A protein surface that mixes arginines and lysines with small, nonpolar side chains poses a double problem: a partner must accommodate charges that prefer water while fitting closely against the uncharged patches between them. Such a site lies on the CRISPR type III-B/RAMP module-associated protein Cmr5 from Nocardiopsis, here the target of an 81-residue helical minibinder. Every structure and binding outcome below is predicted by computation rather than measured.

Target sequence: MSETTRVDQRLARIAHDILPEQVSRELRTRMRQLPSRLRGGGLAATYAFILSKSKNDPKDSLGYAYHRLAAKIAEHVAERHLLGPLDPDISQRGFMRALSEADTRRYARVCAEVDALAVWLSRLADAYYEGPKAGEDDAREQQGRQET

Starting binder: GLEELLEELRQILRNGNTKEDYEEALDVLEQILDKANAEDPDDDDAFFELVVKAVSIVIVLYAVVYNGGDKEAAVAKLAHQ

This is the structural model for those sequences.
């Protein structure tokens, strides 16, 4: 099994562990937006966004998913030796310094692995969501249909 | 408000070149994020656009302060996805 395959399997498990048993429409929407935020805004901005929305409160389903996502990213990056040591309860300031200190090659690997995690989150959140799906009755509206 | 904080951050980038200036920029960034998130917590797209602007300034300022103005490395991080 290749290094890339083993990392991808780990990222899928992490994505599964981040998501709650019940995925709300709001959580599904936000997880599906993550890949485009990474492509449009980059890793540093997207992580700062995640931390800003993070709530260490299990009663806030979306905020808690962001909290676990932030923690799991830091754990994965540390375990993979992609940056210096990271605390799972890392601050905005701490993460900004770690990314800024990283050389371009390490930064690129962090970005690639976080993007893959976001893609898994998008896929699994969509698969786990059991509520109504807009436009399933309209066969002319293809897979690229609007989310509203 | 937010525009004043963003302008403060821009001024730090224009004028700053010390480690203390970088630390001040991080403080201003945290204030921007907290205030913007509190003002309209449901408009994630607008909030994210603001985050991108503020974080981009901080990344460039790091290059100015620590990397001898190596803005190419900073731009690579901003562009690399």
């Amino acid at each position: 099994m290749s290094e890339t395959t083993r990392v991808d399997q780990r990222l899928a498990r992490i994505a599964h562990d981040i998501l709650p048993e019940q995925v709300s429409r709001e959580l599904r929407t936000r997880m599906r937006q993550l890949p485009s935020r990474l492509r449009g805004g980059g890793l540093a901005a997207t992580y700062a966004f995640i931390l800003s929305k993070s709530k260490n409160d299990p009663k806030d389903s979306l905020g808690y998913a962001y909290h676990r996502l932030a923690a799991k990213i830091a754990e994965h990056v540390a375990e993979r030796h992609l940056l210096g040591p990271l605390d799972p309860d890392i601050s905005q300031r701490g993460f900004m310094r770690a990314l800024s200190e990283a050389d371009t090659r390490r930064y690129a690997r962090v970005c690639a692995e976080v993007d893959a995690l976001a893609v898994w989150l998008s896929r699994l959140a969509d698969a786990y969501y059991e509520g109504p799906k807009a436009g399933e009755d309209d066969a002319r509206e293809q897979q690229g249909r609007q989310e509203t | 408000g937010l525009e004043e904080l963003l302008e403060e951050l821009r001024q730090i980038l224009r004028n700053g070149n010390t480690k203390e200036d970088y630390e001040e920029a991080l403080d201003v960034l945290e204030q921007i994020l907290d205030k913007a998130n509190a003002e309209d917590p449901d408009d994630d797209d607008a909030f994210f656009e603001l985050v991108v602007k503020a974080v981009s300034i901080v990344i460039v300022l790091y290059a100015v302060v620590y990397n001898g103005g190596d803005k190419e490395a900073a731009v690579a991080k901003l562009a690399h996805q």

Each mutant is compared with the reference, the best design so far, which at first is the starting binder. All substitutions are in the binder.

Problem: Does the D44T mutant show enhanced predicted affinity over the reference?

Solution: No, diminished. In binder helix 3, D44 forms salt bridges with target R30 and K53 and rests against target F49. Neutral threonine gives up these contacts and only grazes target R37. The neighbouring binder loop makes new polar contacts, but they apparently do not compensate.

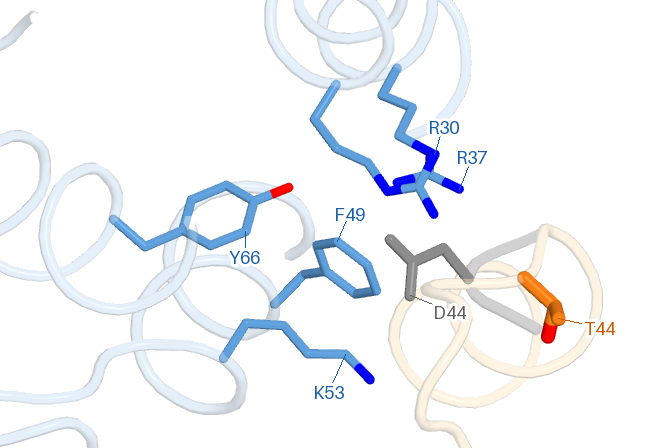
D44T near target R30, R37, F49 and K53, with the old side chain gray, the new one orange and target residues blue. In every panel, a dashed line is a polar contact in that particular model; the description keeps to bonds found in a majority of the models.

Problem: Is the E23W/D44W mutant predicted to be a stronger binder?

Solution: No, it is expected to bind about as well, so the reference stays. Binder position 23, in helix 2, loses its salt bridges to target R93 and R97. Binder W44 also forfeits salt bridges, but lies against target R30, F49, K53, L62 and Y66. This broad packing may offset the lost charge pairs.

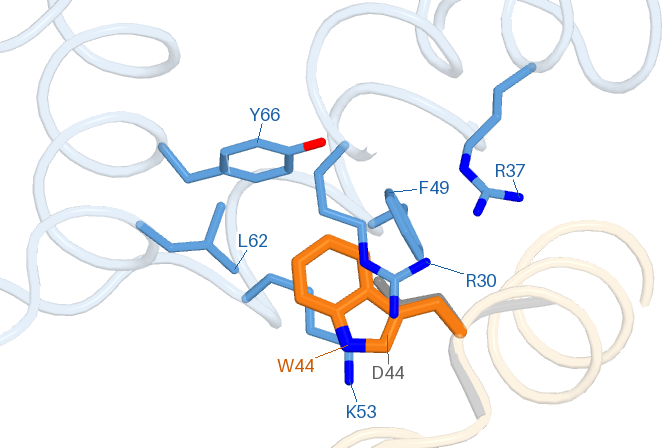
D44W among target R30, F49, K53, L62 and Y66.

Problem: If the F48Y mutant were made, would it be expected to lose grip on the target?

Solution: No, its predicted grip tightens, and it becomes the reference. The ring in binder helix 3 still sits against target R37, G41, T46 and F49. Its new hydroxyl forms hydrogen bonds with target T46 and the backbone of R37 and G41, a plausible source of the gain. Contacts also shift along binder helix 2, where Y22 now bonds to target E101.

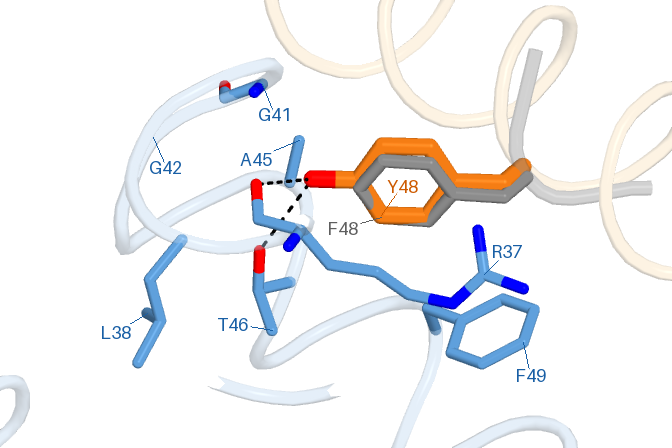
F48Y beside target R37, G41, T46 and F49.

Problem: Would the E30G mutant be a stronger or a weaker candidate for binding?

Solution: Neither; it is modelled as equivalent and is not kept. E30, in binder helix 2, pairs with target R93, which glycine hardly reaches. That salt bridge seems to contribute little, perhaps because water competes for both charges.

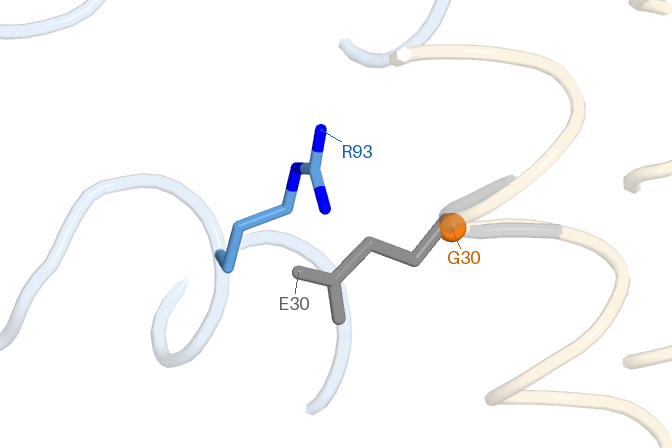
E30G opposite target R93.

Problem: Can D45W be regarded as beneficial for predicted engagement of the target?

Solution: No, it is computed to be severely detrimental. D45, in binder helix 3, forms a salt bridge with target R37, whereas tryptophan finds no lasting partner. This charge pair appears far more valuable than the one at binder position 30, although the bulky ring may carry a cost of its own.

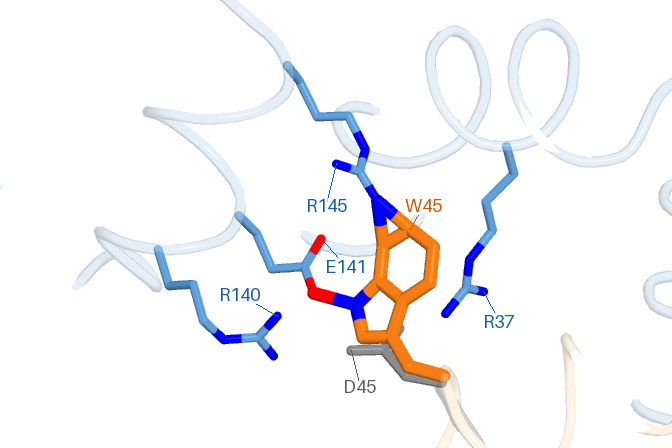
D45W with target R37, R140, E141 and R145.

Problem: Does the E30V mutant show enhanced computed affinity over the reference?

Solution: No, comparable, and the reference stands. Valine replaces the salt bridge to target R93 with packing against the same residue, while binder D27 picks up a charge pair with it. As with glycine, the glutamate looks dispensable.

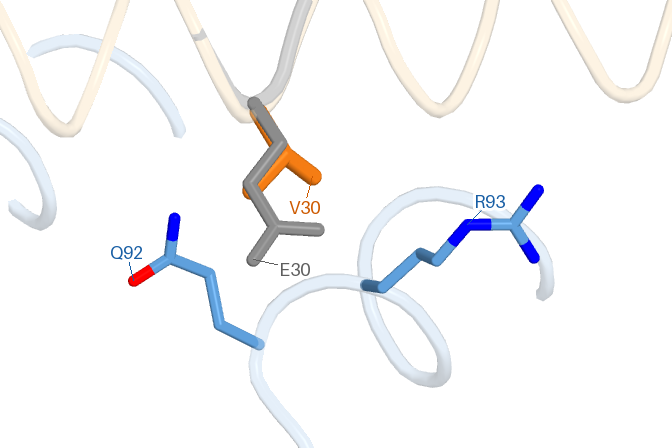
E30V next to target Q92 and R93.

Problem: Is the I59L mutant a stronger binder in the predictions?

Solution: No, it is predicted to be much weaker. Both isomers touch target S100 from binder helix 3, so the contacts do not explain the drop. Moving the side chain's branch point may disturb the fit within the binder or at the interface.

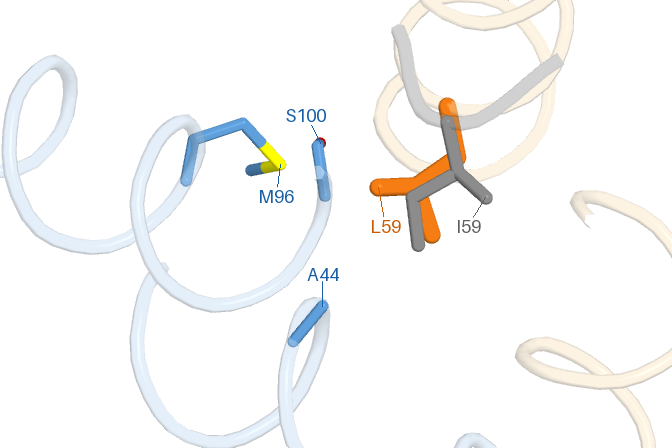
I59L near target A44, M96 and S100.

Problem: Would the D34L/D44E mutant be expected to lose grip on the target?

Solution: Yes, its modelled grip loosens greatly. Leucine in binder helix 2 loses the salt bridge from D34 to target R93. The longer binder E44 pairs with target R30 and R37 and bonds to target Y66, but leaves target K53. Either substitution could be responsible, and keeping a charge evidently need not keep its partners.

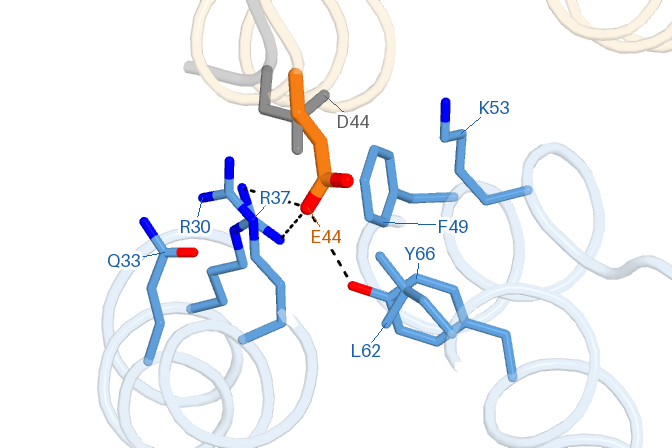
D44E among target R30, R37, F49, K53 and Y66.

Problem: Would the E30L/K77N mutant be a stronger or a weaker candidate for binding?

Solution: Neither; it seems equivalent in the predictions and is set aside. Binder L30 leans on target R93 in place of the salt bridge. In binder helix 4, N77 loses the lysine's hydrogen bonds to the backbone of target L99, S100 and A102, and its contact with target Y107. These seem expendable, unless the leucine masks their loss.

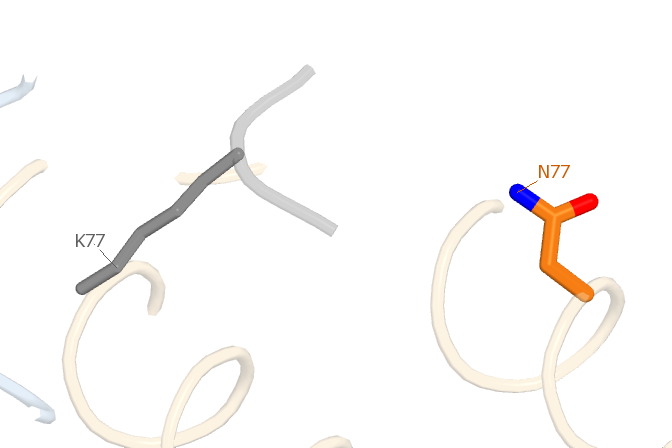
K77N, with the old binder laid onto the new pose and no target residue close enough to draw.

Problem: Can E23N be regarded as beneficial for modelled engagement of the target?

Solution: No, it is predicted to be inconsequential. The shorter, neutral asparagine only brushes target R97, with which binder E23 forms a salt bridge. Binder L29 and L33 meanwhile gain contact with target M96, so the bridge is probably minor or readily compensated.

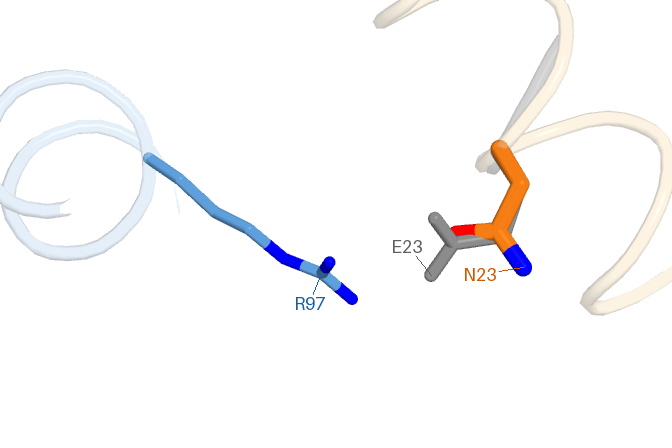
E23N facing target R97.

Problem: Does the N37T/Q81F mutant show enhanced predicted affinity over the reference?

Solution: No, sharply diminished. In the reference, N37 of binder helix 2 forms hydrogen bonds with target K55 and the backbone of target S52 and S54, while the binder's terminal Q81 touches target G42. The mutant cannot be placed reliably on the target, so its contacts are unknown. Threonine may be too short to sustain the asparagine's bonds, but the phenylalanine could also be at fault.

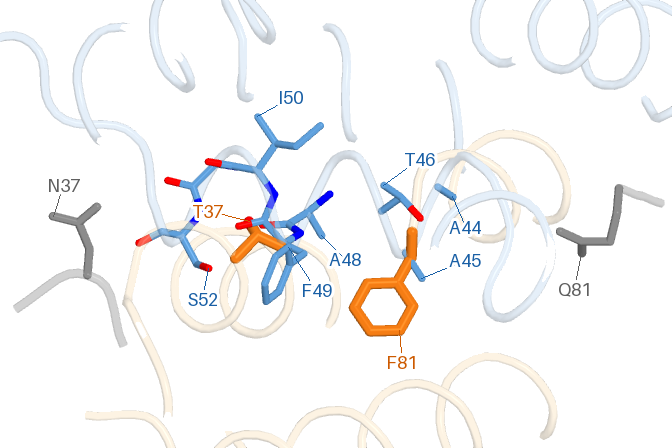
Q81F and N37T, laid onto the earlier design's pose, with target A44, A45, F49 and S52.

Problem: Is the A36N/V52M mutant computed to be a stronger binder?

Solution: No, it is a far weaker one in the predictions. N36, in binder helix 2, gains hydrogen bonds to target K53 and the backbone of target S52, and M52, in binder helix 3, reaches target G41 as well as A45. However, binder N37 lets go of target S52, and binder L33 of target L51. The new contacts may displace better ones, though neither substitution is tested alone.

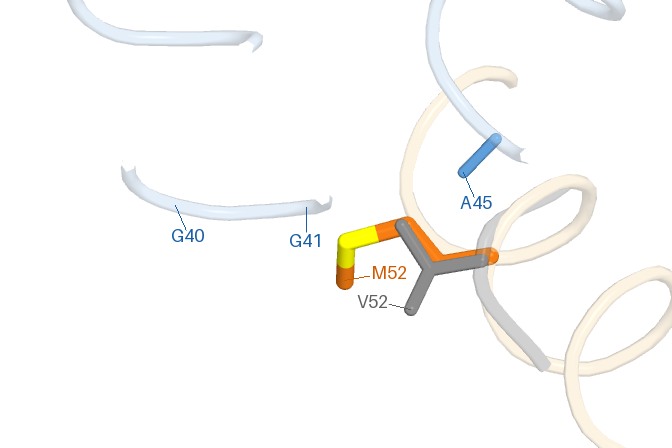
V52M against target G40, G41 and A45.

Problem: If the Y48F/V52Q mutant were made, would its predicted grip loosen?

Solution: No, it stays about the same, and the reference keeps its tyrosine. Binder F48 preserves the ring packing without the hydroxyl's hydrogen bonds, while binder Q52 touches target G41 in addition to A45. Since tyrosine is favored on its own, glutamine may be making up a deficit.

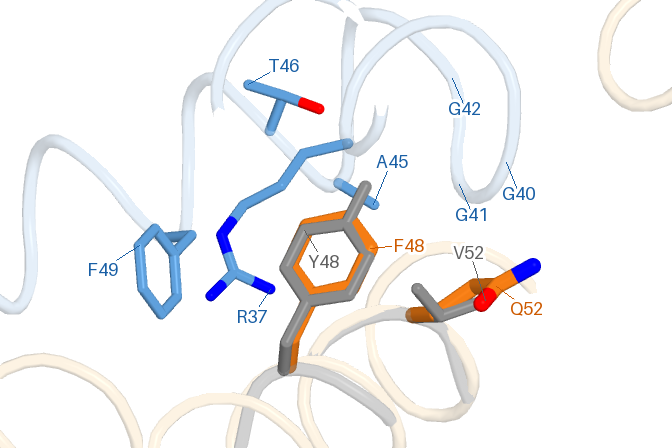
Y48F and V52Q beside target R37, G41, A45, T46 and F49.

Problem: Would the D40K mutant be a stronger or a weaker candidate for binding?

Solution: Weaker, the prediction suggests. D40, in the loop between binder helices 2 and 3, pairs with target K53. Lysine removes that attraction and puts a positive charge near target K55, which loses its contacts with binder N37. Repulsion between like charges is a likely cause.

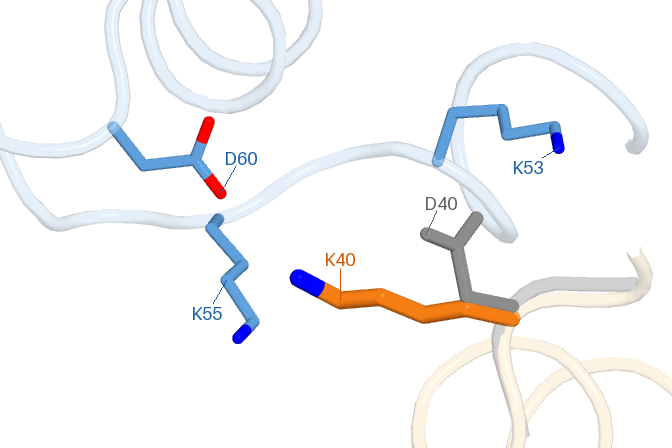
D40K near target K53, K55 and D60.

Problem: Can E30F/Y48F be regarded as beneficial for predicted engagement of the target?

Solution: Yes, it is beneficial, and both substitutions enter the reference. Binder F30 lies against target R93 and M96, while binder F48 keeps its packing but gives up the tyrosine's hydrogen bonds. Because Y48F restores the original residue, this mutant differs from the start only by E30F, which points to that ring as the source of the gain. It may succeed by reaching the nonpolar target M96, which glycine, valine and leucine at this position do not.

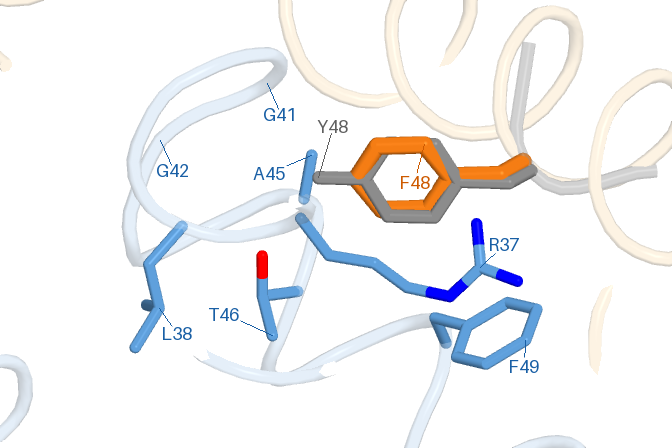
Y48F among target R37, G41, A45, T46 and F49.

Problem: Does the F30E/V55L mutant show enhanced modelled affinity over the reference?

Solution: No, greatly diminished. Binder E30 makes only glancing contact with target R93 and none with M96, undoing the aromatic packing. L55, in binder helix 3, meets target A44, A45 and M96 just as valine does. Losing the ring probably accounts for at least part of the drop, and whether leucine adds crowding is unresolved.

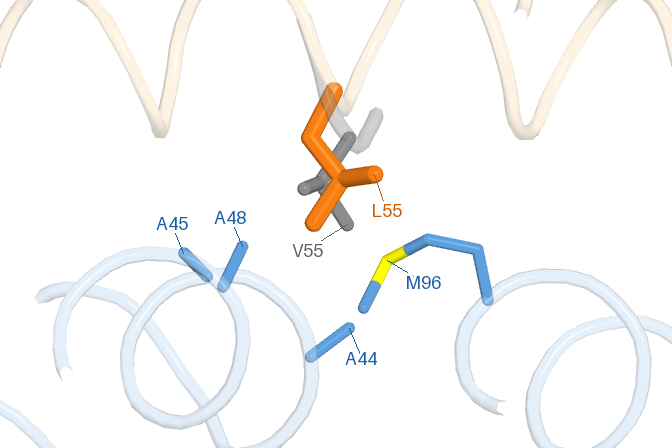
V55L against target A44, A45, A48 and M96.

Problem: Is the D40E/V60D mutant predicted to be a stronger binder?

Solution: Yes, stronger, and both substitutions are carried forward. Binder E40 keeps the loop's negative charge but pairs with target K55 instead of K53. Position 60, in binder helix 3, has no persistent target contact before or after, and binder K77 loses its bonds to the target backbone. Glutamate's longer reach may suit this lysine-rich stretch, but an indirect effect of V60D cannot be excluded.

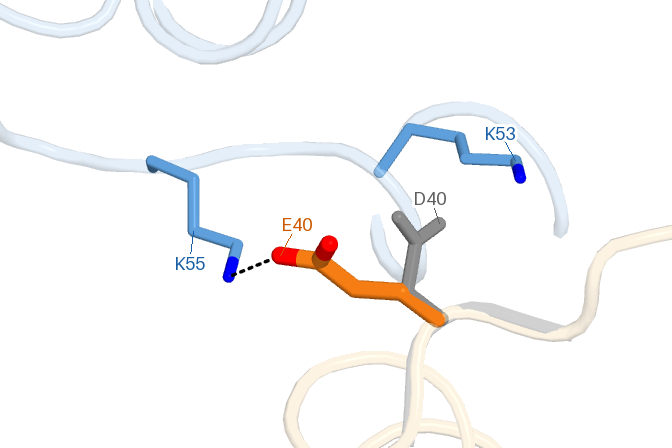
D40E beside target K53 and K55.

The best design overall carries E30F, D40E and V60D, and is predicted to bind far better than the start, with a confidently modelled interface.

Final binder: GLEELLEELRQILRNGNTKEDYEEALDVLFQILDKANAEEPDDDDAFFELVVKAVSIVIDLYAVVYNGGDKEAAVAKLAHQ

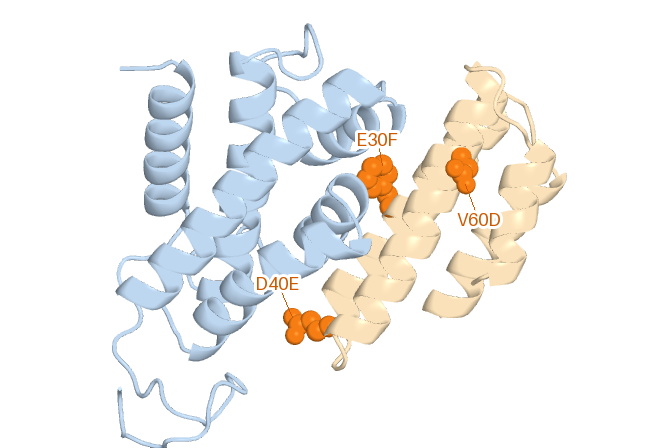
The whole final complex, with the target pale blue, the binder pale orange and side chains that differ from the start as orange spheres.

The predictions favor a nonpolar centre bordered by acidic residues. In binder helix 3, F47, F48, V51, V52 and V55 cover the target surface around A45 and F49. Binder position 48 suits an aromatic ring, with tyrosine ahead in the only direct comparison, and position 59 prefers isoleucine to leucine. In binder helix 2, position 30 does best with a phenylalanine that spans target R93 and M96.

Around this centre, the predictions favor binder D45 against target R37 and an acid at binder position 40 near target K53 and K55. They also appear to favor a residue at binder position 44 that stays in touch with target F49 and K53, and binder N37 bonded to the target backbone, although that evidence comes largely from double mutants. The polar contacts of binder E23 and K77 seem more negotiable. The changes to avoid are a positive charge at binder position 40, threonine at 44, tryptophan at 45, and added contacts that come at the expense of the hydrogen bonds made by binder N37.